Client: What is the target?

Consultant: It is a ribbon-helix-helix domain-containing protein from Alphaproteobacteria, possibly just one domain of it. The structures and binding outcomes discussed here are model predictions, not measurements.

Client: The target sequence is: MQSKLISRNVTVNGRRTSLRLENATWDALDQICECEKISVHELCSMIEGVRFGSSRTSTVRAFIVTYFRLAANRGEIEGGTANKALTAFMAN

The starting binder, a nanobody numbered sequentially along its chain, is: EVQLVESGGGLVQAGESLRLSCAASGSIVADNSFGWYRQPPGKQREGVAAIIIGDRLVYAESVKGRFAISKANAKNTVYLQMNSLRPEDTAVYYCKVNVGDDIYWGQGTQVTVSS

Predicted structure:
Amino acid sequence: MQSKLISRNVTVNGRRTSLRLENATWDALDQICECEKISVHELCSMIEGVRFGSSRTSTVRAFIVTYFRLAANRGEIEGGTANKALTAFMAN
Amino acid sequence: EVQLVESGGGLVQAGESLRLSCAASGSIVADNSFGWYRQPPGKQREGVAAIIIGDRLVYAESVKGRFAISKANAKNTVYLQMNSLRPEDTAVYYCKVNVGDDIYWGQGTQVTVSS
């Protein structure tokens, strides 16, 4: 089954930009935002702040995987996991 | 056009402290995300600390509690206070800024920690 890319505008550090991600990837981002009680704009800005070697979309996807791997290791999703995921992503 | 200049590196013994500075061209420190990265000998560059949106602080696990990132907007400068230094902290330290879609790097400053 092929996933199509969905384009959404996000504000990253005060600048409007566009991300093209699969619907499932957007669902994952929205779930993180709900758990962390932040907007998608703030989350994307946090992720951008630690991006250094890959494209924005690649970095976003890697962050999502990192976030849910940390949550799975604990057996639940909880607030505060975003900072731990950023920390783990920076080291790797 | 964006230029970053690191300073403050040097040779120190384990347990000592250093403070790195990153001077940025233009008035960009207040509104952009900054980070410190390091490249240990023979290894890939890795993240150390960052100031991101909302002035949130992010640290690599290996430096938490020992390193502190800060900034002085009026001086257009970002700092890394490095306490309780260990030989494994030996690396070239780089400052990075994200401006829009672009990433800019400084030239790096060497930190060497002897046992």

Where does it sit?

Consultant: It covers a helical stretch of the target from Glu42 to Val50, the following loop at Arg51 and Phe52, and nearby Arg56. The binder's CDR2 lies against target Met46 and also reaches Leu86, Thr87 and Met90. CDR3 hydrogen-bonds to the target backbone, while framework Tyr37 and Trp105 rest on target Phe52. Each design is compared with the best so far, the incumbent, and mutations always refer to the binder.

Client: What about Y59L+N98E+I103E? In CDR2, Tyr59 makes a backbone hydrogen bond to target Thr87. In CDR3, Asn98 bonds to the backbone of target Glu48, and Ile103 lies against Arg51 and Phe52.

Consultant: Predicted affinity falls sharply, and no reliable pose emerges. Glutamates beside an acidic residue and an aromatic ring may be unwelcome, but the mutations cannot be judged separately.

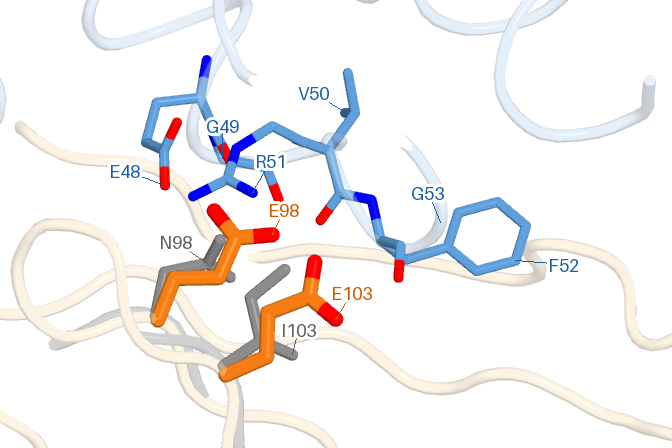
N98E and I103E laid onto the earlier pose near target Glu48, Arg51 and Phe52, with old side chains gray, new ones orange and target residues blue. Dashes in these pictures mark polar contacts in a single prediction; the text counts only contacts that most of the models share.

Client: And I53P+V58I+I103P? Besides Ile103, this changes CDR2's Ile53, which touches target Ser45 and Met46, and Val58, which touches Leu86 and Met90.

Consultant: The combination is predicted to destabilize the complex, leaving the binder's position uncertain. Proline restricts the backbone and lacks an amide hydrogen, so either loop might be distorted.

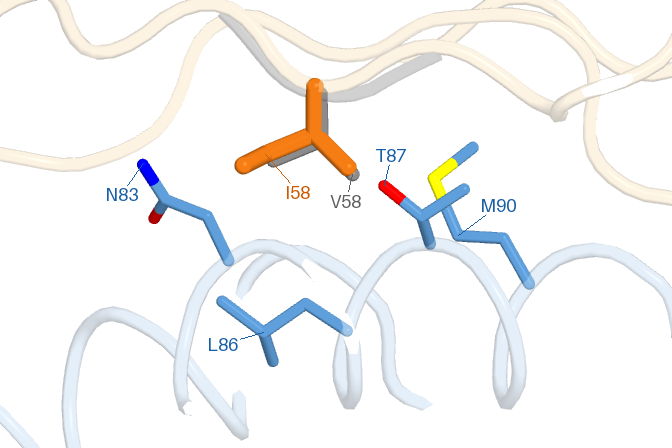
V58I near target Leu86, Thr87 and Met90.

Client: What does I103L do alone, where isoleucine meets target Arg51 and Phe52?

Consultant: Predicted affinity rises, making this the incumbent. Leucine keeps both contacts, and binder Lys96 now also touches Phe52, though binder Tyr59 loses its bond to Thr87. Leucine is similarly hydrophobic but branches farther from the backbone, which may fit better around the ring.

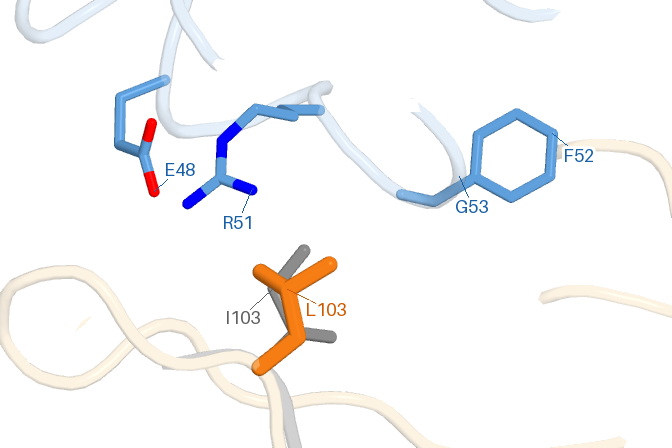
I103L beside target Arg51 and Phe52.

Client: How about N98Q? In the incumbent, Asn98 hydrogen-bonds to both the backbone and side chain of target Glu48.

Consultant: Computed binding goes down. Glutamine still bonds to Glu48 and leans against it, but the backbone bond is gone. In this setting, the extra methylene probably carries the amide too far.

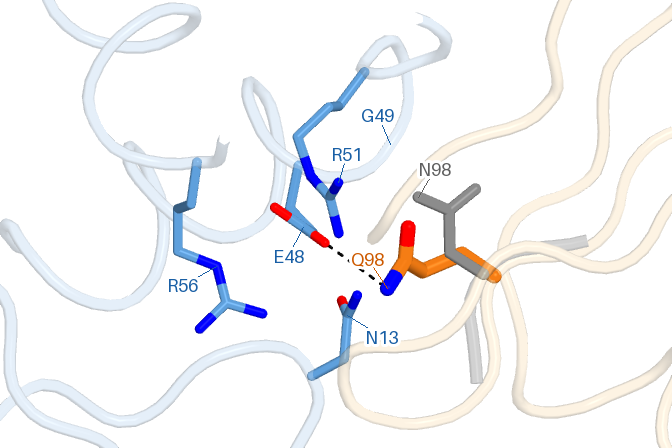
N98Q near target Glu48 and Gly49.

Client: Consider L57A, at a CDR2 leucine that only grazes target Asn83.

Consultant: Predicted affinity decreases. Alanine makes no lasting target contact, and losses appear elsewhere: binder Ile53 with Met46, Lys96 with Phe52, and Leu103 with Arg51. The leucine may therefore support the binder's own shape.

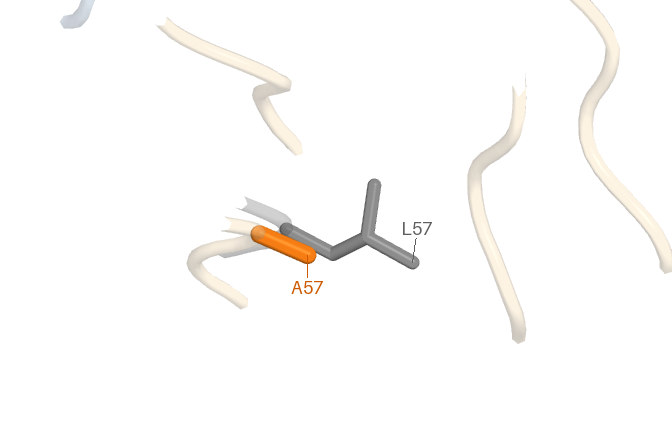
L57A, with no target residue close enough to draw.

Client: Take S33T+I53E+R56S. CDR1's Ser33 brushes target Asn13 and Gly49, while Ile53 and CDR2's Arg56 both contact target Met46.

Consultant: Computed binding goes down, without a dependable pose. Putting a charge and a short polar group around methionine plausibly removes its hydrophobic cover, although S33T could contribute too.

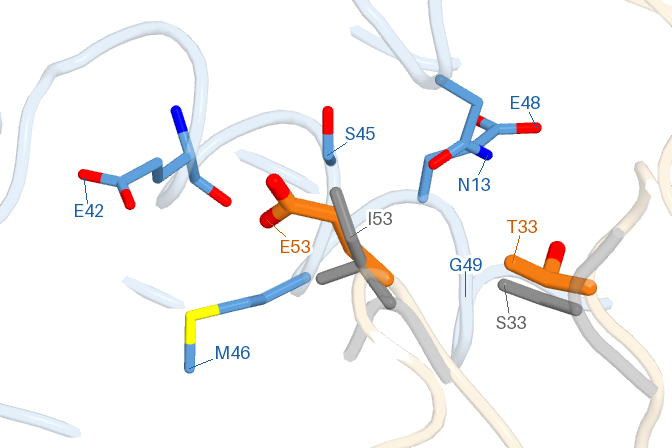
I53E and S33T near target Asn13, Ser45, Met46 and Gly49.

Client: What of I52W+R56Y+V58I? CDR2's Ile52 sits on target Met46 and Gly49, binder Arg56 on Met46, and Val58 on Leu86 and Met90.

Consultant: These are predicted to destabilize the complex severely, and the binder has no convincing placement. Glycine lets a partner approach the helix closely, so large rings here may cause crowding.

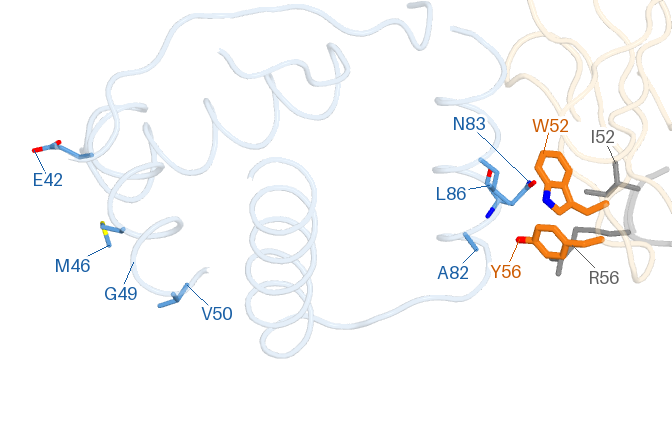
I52W and R56Y near target Glu42, Met46 and Gly49.

Client: And V58I by itself, at that contact with target Leu86 and Met90?

Consultant: Predicted affinity is essentially unchanged, so the incumbent stays. Isoleucine keeps both contacts and adds Thr87, and binder Tyr59 regains its bond to that threonine. Added contacts need not bring a gain. This also suggests that V58I was not the main problem in the earlier combinations.

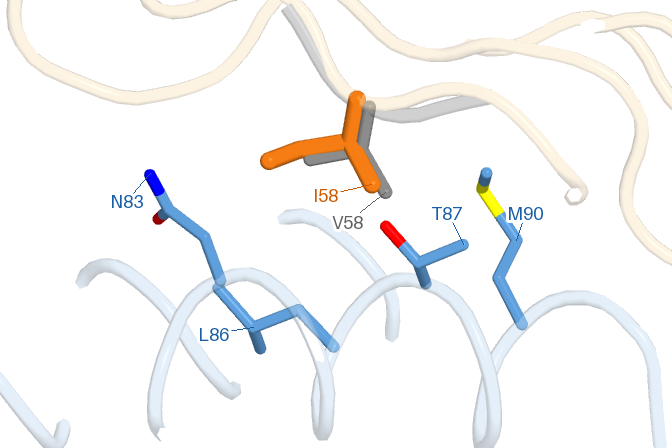
V58I alongside target Leu86, Thr87 and Merged-in neighbour Met90.

Client: How does R56I+Y59H+L103T fare? Binder Arg56 contacts target Met46, Tyr59 skims Thr87, and Leu103 covers Arg51 and Phe52.

Consultant: Computed binding goes down steeply, with no trustworthy pose. The smaller, more polar threonine may cover Phe52 poorly, but the CDR2 mutations could matter as much.

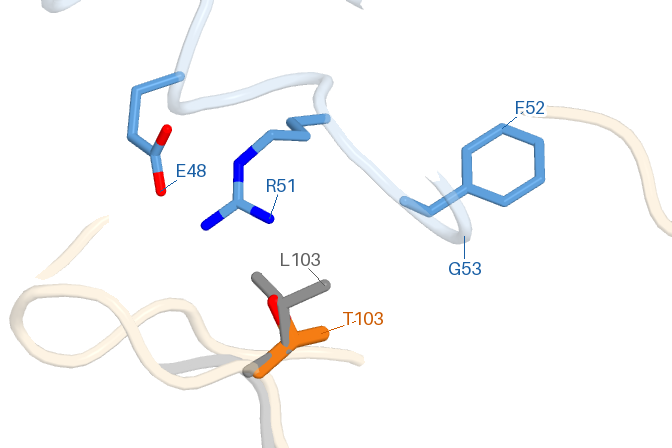
L103T near target Arg51 and Phe52.

Client: What happens with S33Y+R56G+Y59R? Ser33 lightly touches target Asn13 and Gly49, Tyr59 lightly touches Thr87, and binder Arg56 rests on Met46.

Consultant: There is a large decrease in predicted affinity, and the pose is unresolved. Tyrosine might be too bulky beside the helix, while glycine removes a side chain from Met46 and could loosen CDR2.

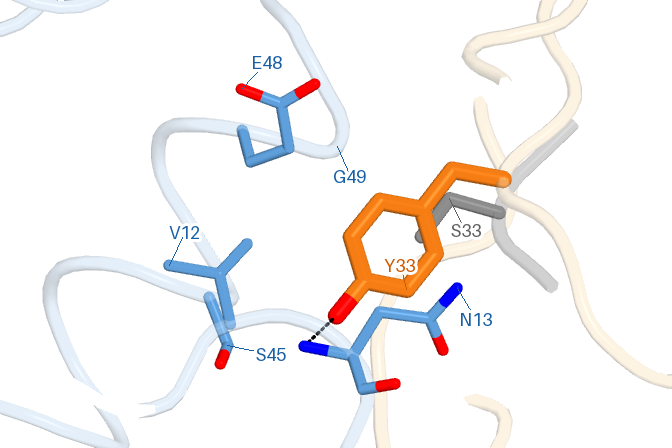
S33Y near target Asn13, Glu48 and Gly49.

Client: Consider I53Y+V58Y+K96N. Ile53 meets target Ser45 and Met46, and Val58 meets Leu86 and Met90. CDR3's Lys96 touches Phe52 and bonds to the backbone of Gly49 and Arg51.

Consultant: Predicted affinity falls a long way, and no arrangement is credible. Asparagine probably cannot reach the backbone carbonyls as lysine does, and the tyrosines add considerable bulk. Either could be responsible.

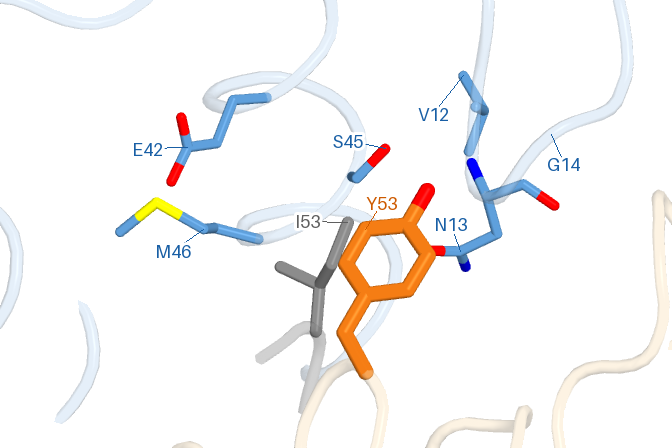
I53Y laid onto the earlier pose near target Glu42, Ser45 and Met46.

Client: And I53H+R56M+N98D? Ile53 and binder Arg56 flank target Met46, and Asn98 bonds to Glu48.

Consultant: This is predicted to destabilize the complex greatly, again without a firm pose. Aspartate replaces a hydrogen-bond donor with a negative charge facing Glu48. Repulsion is a reasonable guess, though the other mutations cloud it.

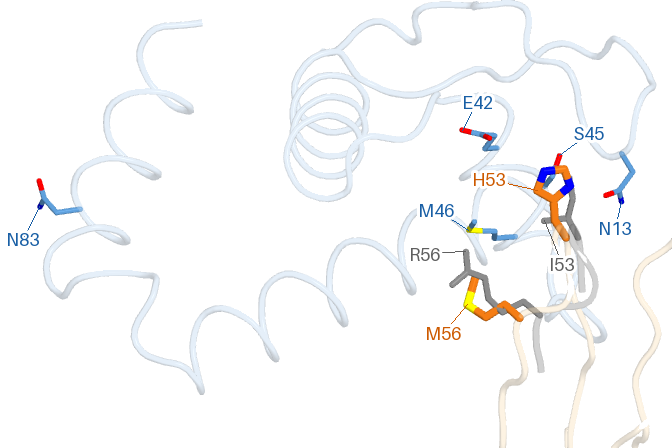
I53H and R56M near target Glu42, Ser45 and Met46.

Client: What about N32W+I53V+G54N? Neither Asn32 in CDR1 nor Gly54 in CDR2 steadily contacts the target, while Ile53 touches Ser45 and Met46.

Consultant: Predicted affinity increases, and all three pass into the new incumbent. Val53 keeps the isoleucine's contacts, Asn54 grazes target Glu42, and Trp32 has no steady partner. Binder Asp31 now touches target Asn13, and Tyr59 bonds to Thr87 again. The binder may settle slightly differently, but the contacts do not single out a cause.

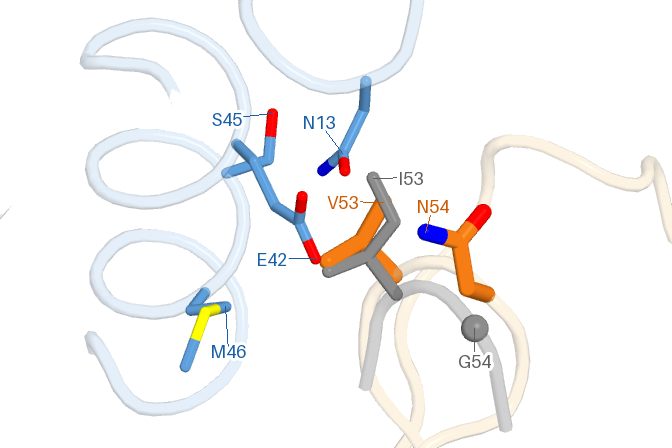
I53V and G54N near target Glu42, Ser45 and Met46.

Client: Take N98Q+V99I+D101W, all in CDR3. Asn98 bonds to target Glu48, and Val99 has no steady contact. Asp101 forms a salt bridge with target Arg56 and a backbone bond to Arg51.

Consultant: Computed binding goes down. Trp101 keeps the backbone bond and spreads over target Val12, Thr17, Glu48 and Arg56, and Ile99 brushes Arg15. However, the salt bridge goes, and Gln98 touches Glu48 without hydrogen bonding. Binder Val58 also leaves Leu86 and Met90, and framework Gly47 loses its backbone bond to Met90. Those losses seem to outweigh the new packing.

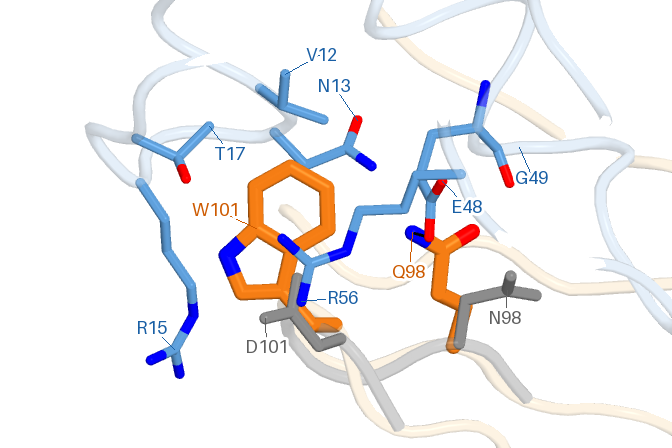
D101W and N98Q near target Val12, Thr17, Glu48 and Arg56.

Client: And A50S+N98Q+D101W? Asn98 and Asp101 start with those same polar contacts, and CDR2's Ala50 just reaches target Gly49 and Met90.

Consultant: Predicted affinity falls here too. Ser50 skims target Gly49 and Val50, Gln98 bonds to Glu48, and Trp101 lies on Thr17 and Arg56 while keeping its backbone bond. The same Gly47 and Val58 contacts disappear, apparently without enough compensation.

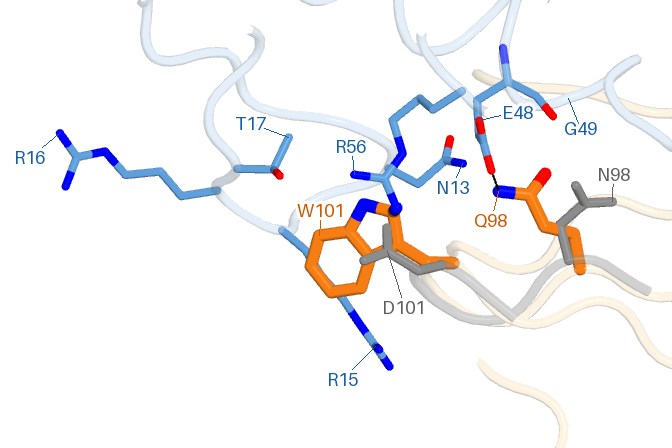
D101W and N98Q near target Thr17, Glu48 and Arg56.

Client: How about R56P+Y59F+D101E? Binder Arg56 currently pairs with target Glu42 and touches Met46. Tyr59 bonds to Thr87, and Asp101 bonds to Arg51 and pairs with target Arg56.

Consultant: Predicted affinity decreases sharply, and the pose cannot be trusted. Proline is the most drastic change, removing a charge and constraining CDR2, but the two conservative mutations are not cleared.

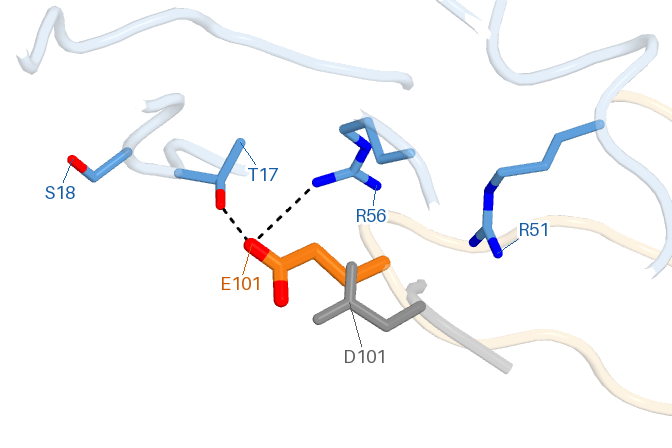
D101E near target Thr17, Arg51 and Arg56.

Client: What does D31I+N98Q+D101W give? CDR1's Asp31 touches target Asn13, Asn98 bonds to Glu48, and Asp101 engages target Arg51 and Arg56.

Consultant: It is predicted to stabilize the complex and becomes the incumbent. The pose shifts, bringing binder Trp32 against target Asn13, Arg15 and Glu48. Trp101 covers Val12, Thr17, Glu48 and Arg56 and keeps its backbone bond, while Gln98 bonds to Glu48. Ile31 has no steady contact, and the Gly47 and Val58 contacts are again lost.

The same CDR3 pair lowered predicted affinity alongside V99I or A50S. D31I may thus help indirectly, letting Trp32 engage and offset those losses, though it is never tested alone.

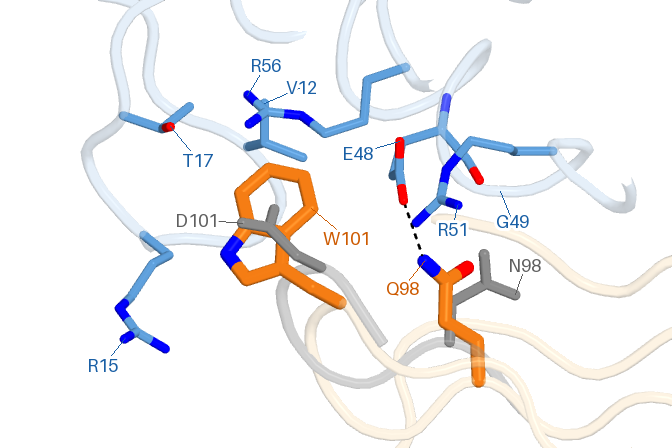
D101W and N98Q near target Val12, Arg15, Thr17, Glu48 and Arg56.

Client: And W32H? The tryptophan now rests on target Val12, Asn13, Arg15 and Glu48.

Consultant: Computed binding goes down dramatically. Histidine retains only Asn13, and binder Ser33 loses a hydrogen bond to the backbone of Gly49. New contacts from Gln98 to Glu48 and Trp101 to Arg15 do not compensate. The smaller, more polar ring probably cannot span this patch between strand and helix.

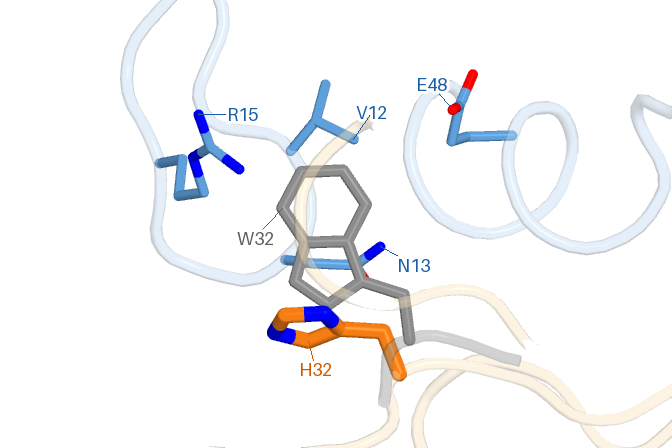
W32H near target Val12, Asn13, Arg15 and Glu48.

Client: What about I52L, where isoleucine lies on target Met46 and Gly49?

Consultant: Predicted affinity decreases. Leucine keeps both contacts and adds Val50, so the contacts do not explain the result. Isoleucine's branching near the backbone may simply suit this position better.

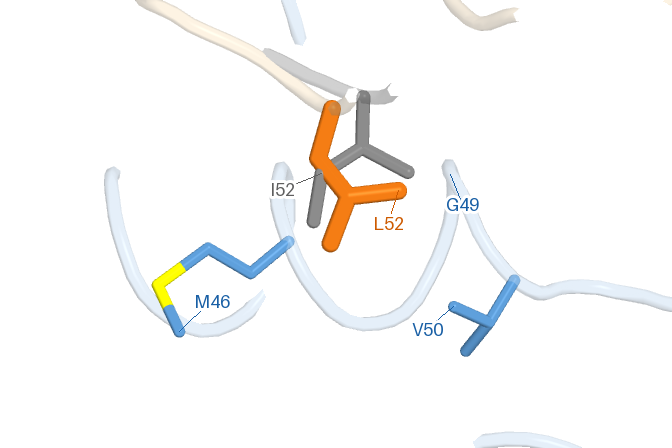
I52L near target Met46, Gly49 and Val50.

Client: Which design is best overall?

Consultant: It is the one carrying D31I+N32W+I53V+G54N+N98Q+D101W+I103L. Its predicted affinity is far above the starting binder's, although confidence in the modelled interface is only moderate.

Its sequence is: EVQLVESGGGLVQAGESLRLSCAASGSIVAIWSFGWYRQPPGKQREGVAAIIVNDRLVYAESVKGRFAISKANAKNTVYLQMNSLRPEDTAVYYCKVQVGWDLYWGQGTQVTVSS

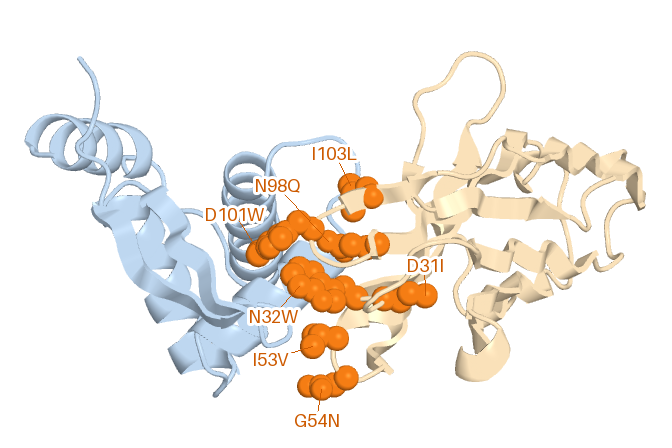
The whole final complex, with the target pale blue, the binder pale orange and side chains that differ from the start as orange spheres.

Client: So what does this target want from a binder?

Consultant: The predictions favor hydrophobic cover on three patches. Target Val12, Asn13, Arg15, Thr17 and Glu48 take large aromatic rings, with strong evidence for binder Trp32 and context-dependent evidence for Trp101. Target Phe52 suits Leu103, supported by Tyr37 and Trp105. The helix around target Met46 suits compact, branched Ile52 and Val53, with binder Arg56 alongside.

Between them, the favored design places hydrogen-bond donors: Ser33 and Lys96 to the target backbone, and a neutral amide at binder position 98 to Glu48. Glutamine appears there in the best design, but alone it lowers predicted affinity relative to asparagine. Contact with target Leu86 and Met90 appears dispensable once both tryptophans engage.

The predictions argue against shrinking binder Trp32 or Leu57, or swapping Ile52 for leucine. More tentatively, since the evidence comes from combinations, they disfavor acids facing target Glu48, polar residues or proline at binder position 103, bulky rings or prolines in CDR2, and replacing binder Arg56 or Lys96.